# Side-chain changes in an antibody Fv against ABRACL

The starting design was an antibody Fv modelled against the Costars family protein ABRACL of Xenopus laevis, where it sat mainly on one stretch of loop. All structures and effects on binding described here were computed, not measured in a laboratory.

Target sequence: MNVDHEVNLLVGEIRRLGSKGNDGKFSVKFGVLFSDDKCANLFEALVGTLKAAKKRKIITYQGELLLQGVHDNVDIVLLQD

Starting design: VH: QVQLQESGPGLVKPSETLSLTCTVSGFSVSSNVWHWVRQAPGKGLEWLGVIGYSGTTYYNTPFTSRLTISVDTSKNQFSLKLSSVTAADTAVYYCARDEEFYFEHWGQGTLVTVSS VL: EIVLTQSPDFQSVTPKEKVTITCRASQSVELLVHWYQQKPDQSPKLLIKHTSELASGIPSRFSGSGSGTDFTLTINSLEAEDAATYYCQQSYSGNLTFGQGTKLEIK

Residues are numbered sequentially along each chain. Heavy-chain V33, V50, T56 and F101 surrounded target V70, with T56 also touching target L67 and G69, and F101 reaching target H71. Heavy-chain Y53 lay against target G69 and D72, and heavy-chain Y58 against target L65 and L67. Light-chain L32 met target Q62, light-chain Y92 covered target G63 and E64, and light-chain E30 formed a salt bridge with K54 in a target helix.

Each mutant was made from, and compared with, the best design so far, called the parent.

## 1. Heavy-chain Y53K

Mutating heavy-chain Y to K at position 53 was predicted to diminish binding. Besides its packing, this CDR-H2 tyrosine had made a backbone hydrogen bond with target G69 and a hydrogen bond to target N73. The mutant could not be placed reliably, so this parent's dependence on the ring was only an inference.

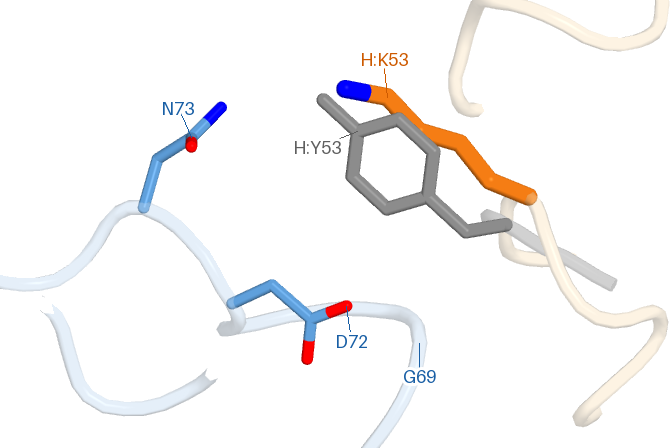
Heavy-chain Y53K near target G69, D72 and N73, with the old side chain gray, the new one orange and target residues blue. These views use one predicted model apiece and draw its polar contacts as dashes; only those that persist from model to model count as bonds in the text.

## 2. Heavy-chain V33T and Y53K

Combining heavy-chain V to T at position 33 with Y to K at position 53 was predicted to be strongly deleterious. No dependable pose emerged. The penalty exceeded that of lysine alone, suggesting that a hydroxyl in place of a methyl group suited the nonpolar contact with target V70 poorly.

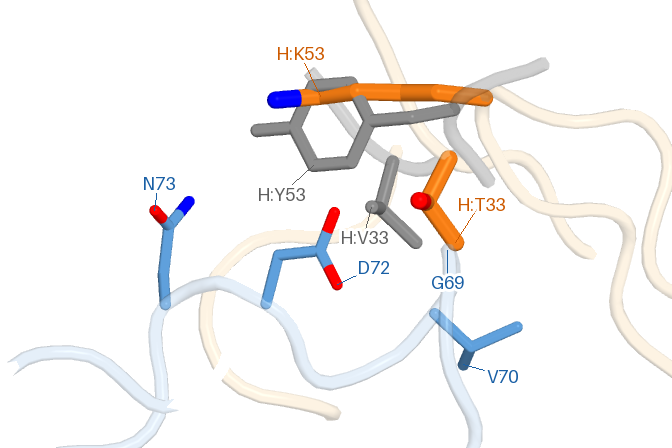
Heavy-chain V33T and Y53K with target G69, V70, D72 and N73.

## 3. Light-chain L32S

The modelled interaction got much weaker with light-chain L to S at position 32. The CDR-L1 leucine had rested against target Q62. Serine may have been too small to replace that surface, although the mutant's pose was uncertain.

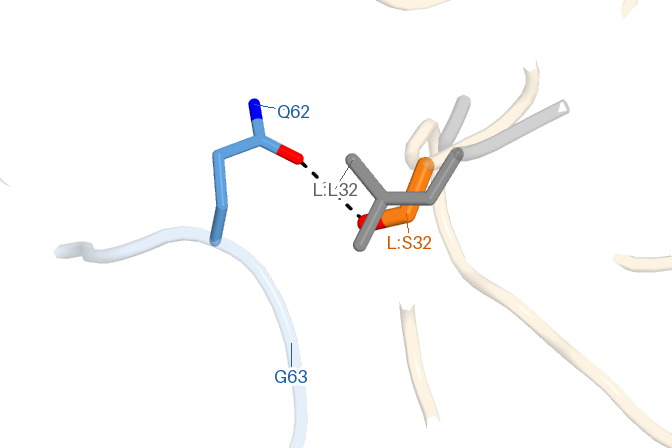
Light-chain L32S with target Q62 and G63.

## 4. Heavy-chain Y53N and T56W

Heavy-chain Y to N at position 53 and T to W at position 56 were together predicted to destabilize the complex. Both new residues hydrogen-bonded to target Q68, and the tryptophan lay against target L67 and V70. However, heavy-chain V50 lost target V70, heavy-chain Y58 lost target L67, and light-chain L32 lost target Q62. The added contacts apparently did not repay the disturbed packing.

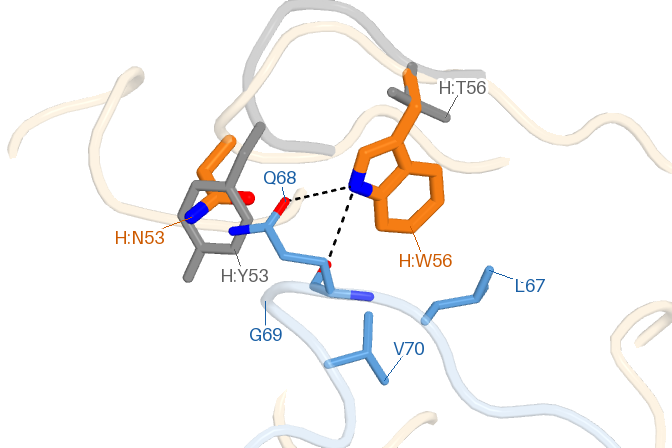
Heavy-chain Y53N and T56W with target L67, Q68, G69 and V70, the old binder superimposed on the new pose.

## 5. Light-chain E30R and H50L

Changing light-chain E to R at position 30 and H to L at position 50 was predicted to be very harmful. The glutamate had paired with target K54, whereas the histidine had only grazed target Q62. Repulsion between arginine and lysine was a plausible cause, but the mutations were not separated and the model gave no trustworthy pose.

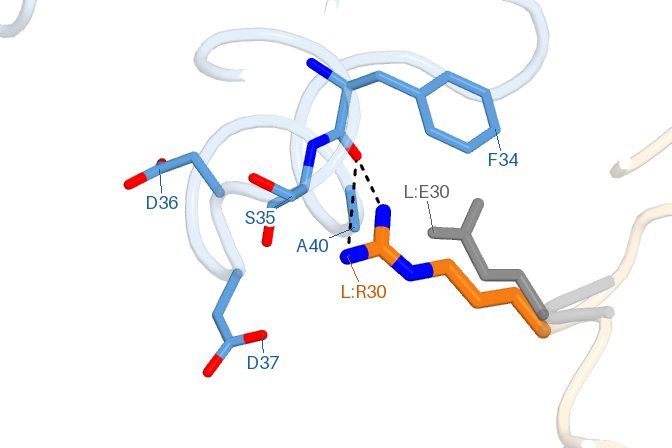
Light-chain E30R with target F34, S35, D36, D37 and A40, the old binder superimposed on the new pose.

## 6. Light-chain L31N and G94T

Light-chain L to N at position 31 and G to T at position 94 were jointly predicted to boost binding. The CDR-L3 glycine had scarcely reached target E64 and L65, while threonine packed against target L67, probably covering exposed nonpolar surface. Neither residue at position 31 made a steady contact here. Light-chain E30 gained a hydrogen bond to the backbone of target G63, and heavy-chain Y58 lost target L65. This mutant became the parent.

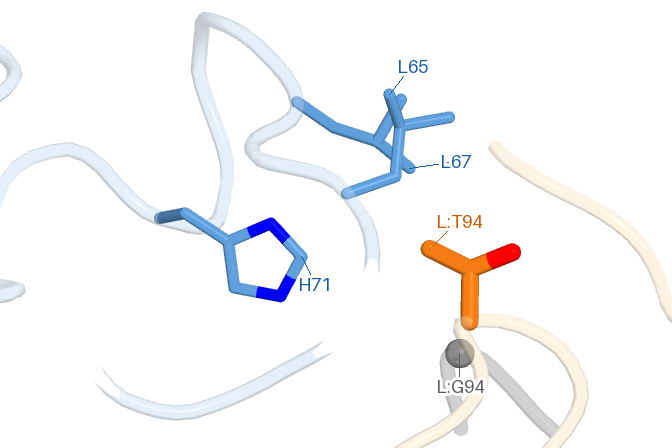
Light-chain G94T with target L65, L67 and H71.

## 7. Heavy-chain D98Y and E104D

With heavy-chain D to Y at position 98 and E to D at position 104, the modelled interaction got much stronger. Neither CDR-H3 position had engaged the target consistently. The tyrosine now met target V70, while position 104 stayed out of contact. Heavy-chain F101 exchanged target V70 for Q62 and V74, and light-chain T94 gained target L65. Replacing a charge with a ring may have improved packing around the valine, though neither mutation was tested alone. Both were carried forward.

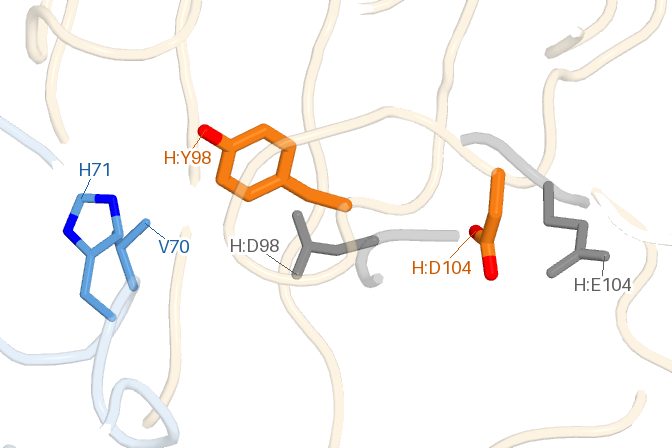
Heavy-chain D98Y and E104D with target V70 and H71.

## 8. Heavy-chain S54G and light-chain T51A

Heavy-chain S to G at position 54, paired with light-chain T to A at position 51, was predicted to be neutral. Neither position held a lasting contact before or after. Heavy-chain Y98 slipped off target V70, which suggested that this contact was dispensable. The parent was retained.

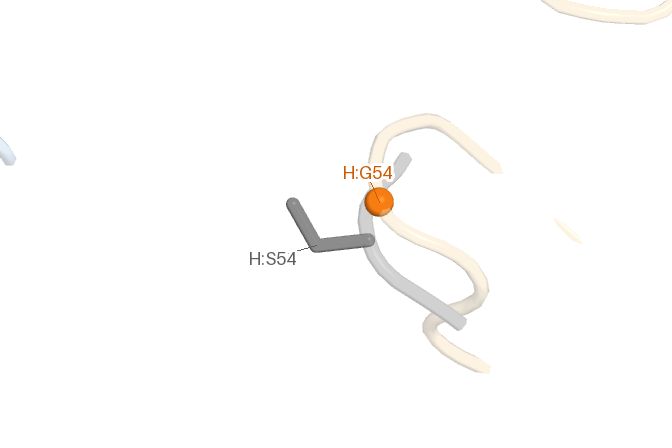
Heavy-chain S54G, with no target residue near enough to draw.

## 9. Heavy-chain Y53N and F101I

Mutating heavy-chain Y to N at position 53 and F to I at position 101 was predicted to diminish binding sharply. Asparagine kept the backbone bond with target G69 but lost D72. Isoleucine touched target Q62 without reaching H71 or V74, and light-chain N31 lost a hydrogen bond it had by then formed with target Q62. New hydrogen bonds to target Q62 and Q68 seemingly could not replace the broad aromatic surfaces.

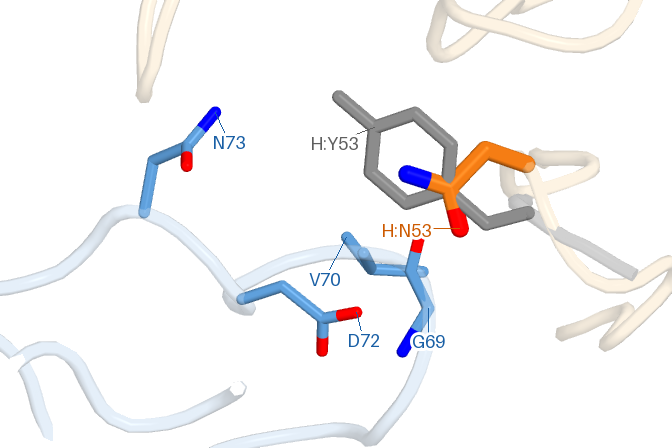
Heavy-chain Y53N with target G69, V70, D72 and N73.

## 10. Light-chain T94V

The light-chain mutation T to V at position 94 was predicted to be harmless, with no clear gain. The similarly shaped valine touched target L65 and L67 just as threonine had, implying that the hydroxyl mattered little. The parent kept threonine.

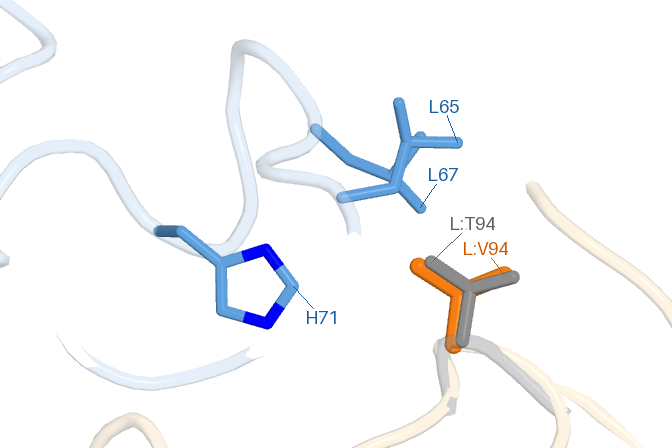
Light-chain T94V with target L65, L67 and H71.

## 11. Light-chain T94G

Reverting light-chain T to G at position 94 was predicted to be deleterious. Glycine lost target L65 and only brushed L67. This single mutation supported the inference that a small branched side chain contributed by packing against the two leucines.

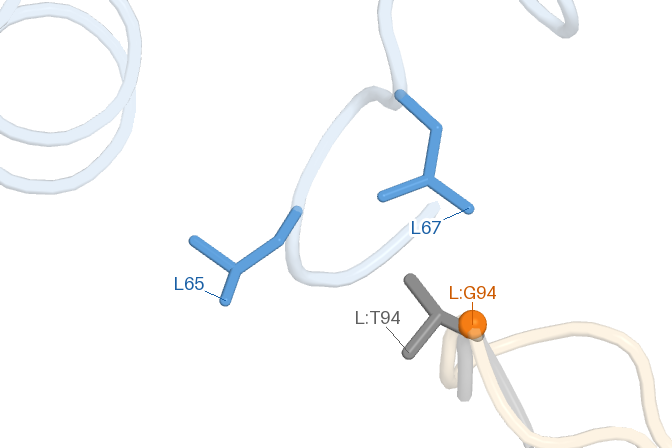
Light-chain T94G with target L65 and L67.

## 12. Heavy-chain E100D

Shortening heavy-chain E to D at position 100 was predicted to be slightly beneficial. Glutamate had hydrogen-bonded to target N73 and lain against N73 and V74, whereas aspartate merely grazed target Q62. These contacts did not explain the gain. The mutant became the parent.

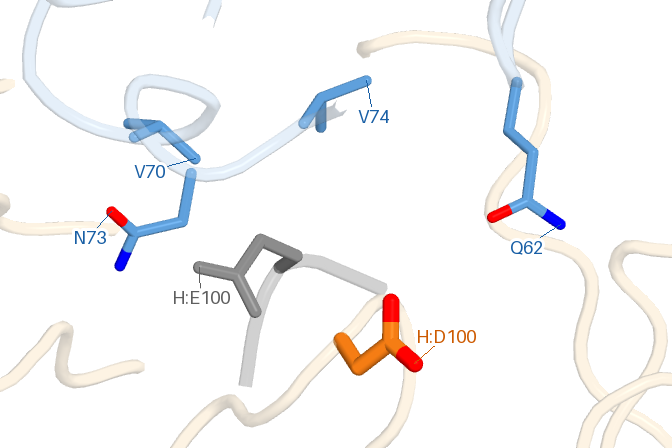
Heavy-chain E100D with target Q62, V70, N73 and V74.

## 13. Heavy-chain F101S and light-chain L32T

Heavy-chain F to S at position 101 and light-chain L to T at position 32 were predicted to destabilize the complex greatly. Threonine still touched target Q62 and serine hydrogen-bonded to it, but the ring's packing against target Q62, H71 and V74 disappeared. Heavy-chain Y58 also lost target Q68 and V70. Removal of the ring was a likely contributor, though it was not isolated.

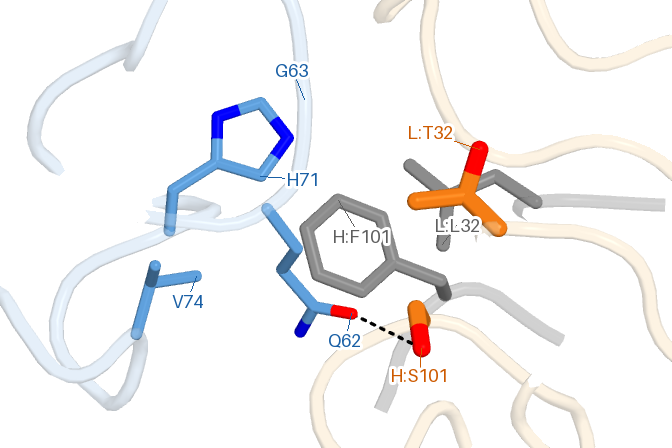
Heavy-chain F101S and light-chain L32T with target Q62, G63, H71 and V74.

## 14. Heavy-chain Y58V and light-chain N31S

Heavy-chain Y to V at position 58 with light-chain N to S at position 31 left the modelled interaction about the same. The tyrosine had covered target L67 and V70 and bonded to the Q68 backbone, while valine hardly reached L67. Serine gave up the hydrogen bond to target Q62. Heavy-chain S54 gained one to target Q68, perhaps compensating in part. Neither mutation was kept.

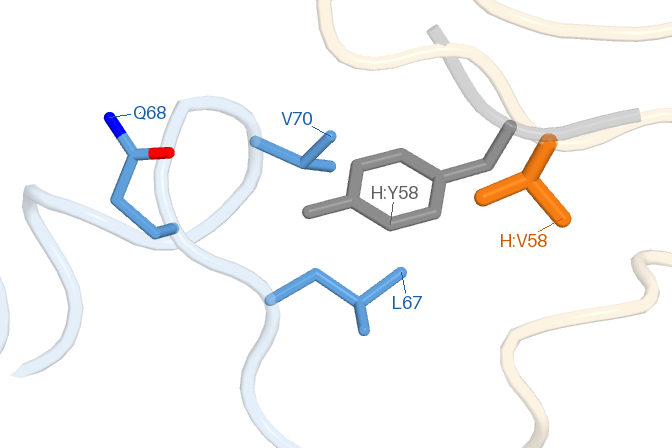
Heavy-chain Y58V with target L67, Q68 and V70.

## 15. Heavy-chain Y53K and E99D

Together, heavy-chain Y to K at position 53 and E to D at position 99 were predicted to be neutral. Lysine lost the ring's packing but preserved the backbone bond with target G69, and position 99 had no steady contact in either form. Lysine had been unfavorable in mutant 1, so the improved parent or the accompanying aspartate may have cushioned it. The parent stayed unchanged.

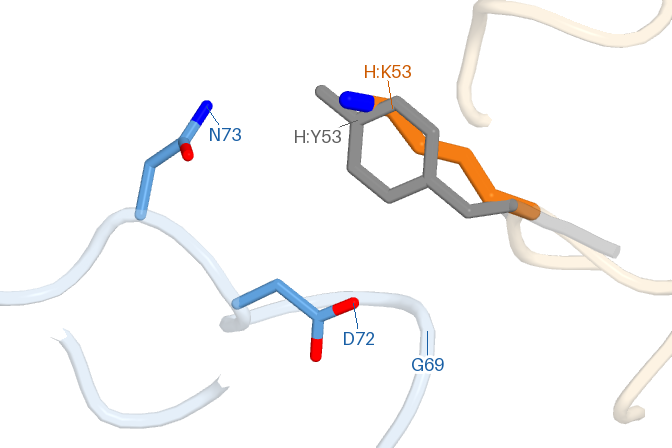
Heavy-chain Y53K with target G69, D72 and N73.

## 16. Heavy-chain V50W and Y53L

Changing heavy-chain V to W at position 50 and Y to L at position 53 was predicted to be highly deleterious. Leucine held target G69 but lost D72. Tryptophan reached target L67 as well as V70, while heavy-chain Y58 lost both, along with its bond to target Q68. The bulky indole may have crowded this part of the interface.

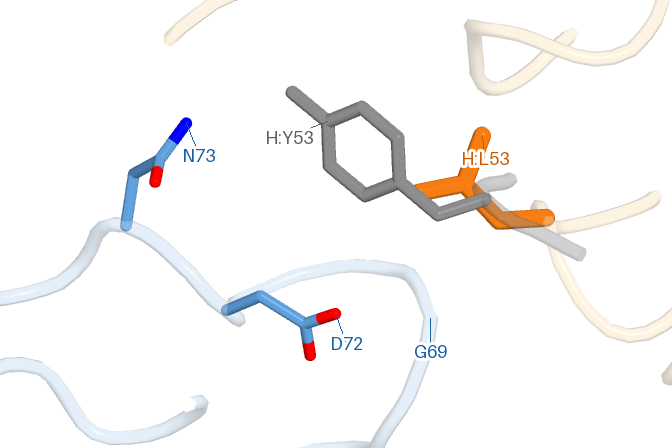
Heavy-chain Y53L with target G69, D72 and N73.

## 17. Heavy-chain Y58L and light-chain Y92R

After heavy-chain Y to L at position 58 and light-chain Y to R at position 92, the modelled interaction got far weaker. Leucine retained only target L67, while arginine kept the packing against target G63 and E64 and the backbone bond with E64. The contacts explained little, since mutant 14 had tolerated similar losses at position 58. Arginine may have been a poor substitute for the flat ring.

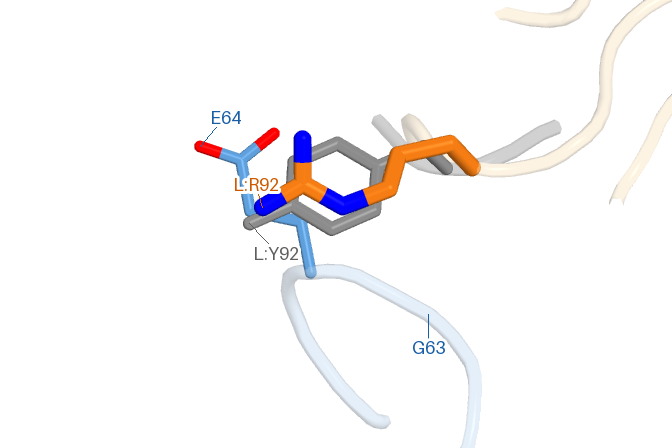
Light-chain Y92R with target G63 and E64.

## The final design and what the target wants

Mutant 12 was the best design overall, predicted to bind far better than the start. It carried heavy-chain D98Y, E100D and E104D with light-chain L31N and G94T.

Final design: VH: QVQLQESGPGLVKPSETLSLTCTVSGFSVSSNVWHWVRQAPGKGLEWLGVIGYSGTTYYNTPFTSRLTISVDTSKNQFSLKLSSVTAADTAVYYCARYEDFYFDHWGQGTLVTVSS VL: EIVLTQSPDFQSVTPKEKVTITCRASQSVENLVHWYQQKPDQSPKLLIKHTSELASGIPSRFSGSGSGTDFTLTINSLEAEDAATYYCQQSYSTNLTFGQGTKLEIK

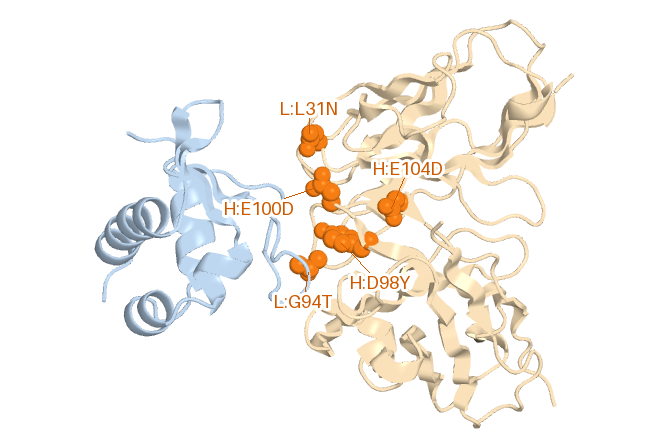
The final complex, with the target pale blue, the binder pale orange and side chains that differ from the start as orange spheres.

The predictions favored close, largely nonpolar packing along the target loop from Q62 to V74. On the heavy chain, this meant compact valines at positions 33 and 50 against target V70, an aromatic ring at 101 across target Q62, H71 and V74, and the pairing of Y98 with D104, with a slight preference for aspartate at 100. Heavy-chain Y53 and Y58 added packing and bonds to the target backbone, although each was replaceable in one double mutant.

On the light chain, the models favored E30 opposite target K54, L32 against target Q62, Y92 over target G63 and E64, and threonine or valine at 94 against target L65 and L67. They disfavored serine at light-chain 32 and glycine at light-chain 94. On the less direct evidence of double mutants, they also disfavored arginine at light-chain 30 or 92, polarity at heavy-chain 33, bulk at heavy-chain 50, and trading established packing for extra hydrogen bonds.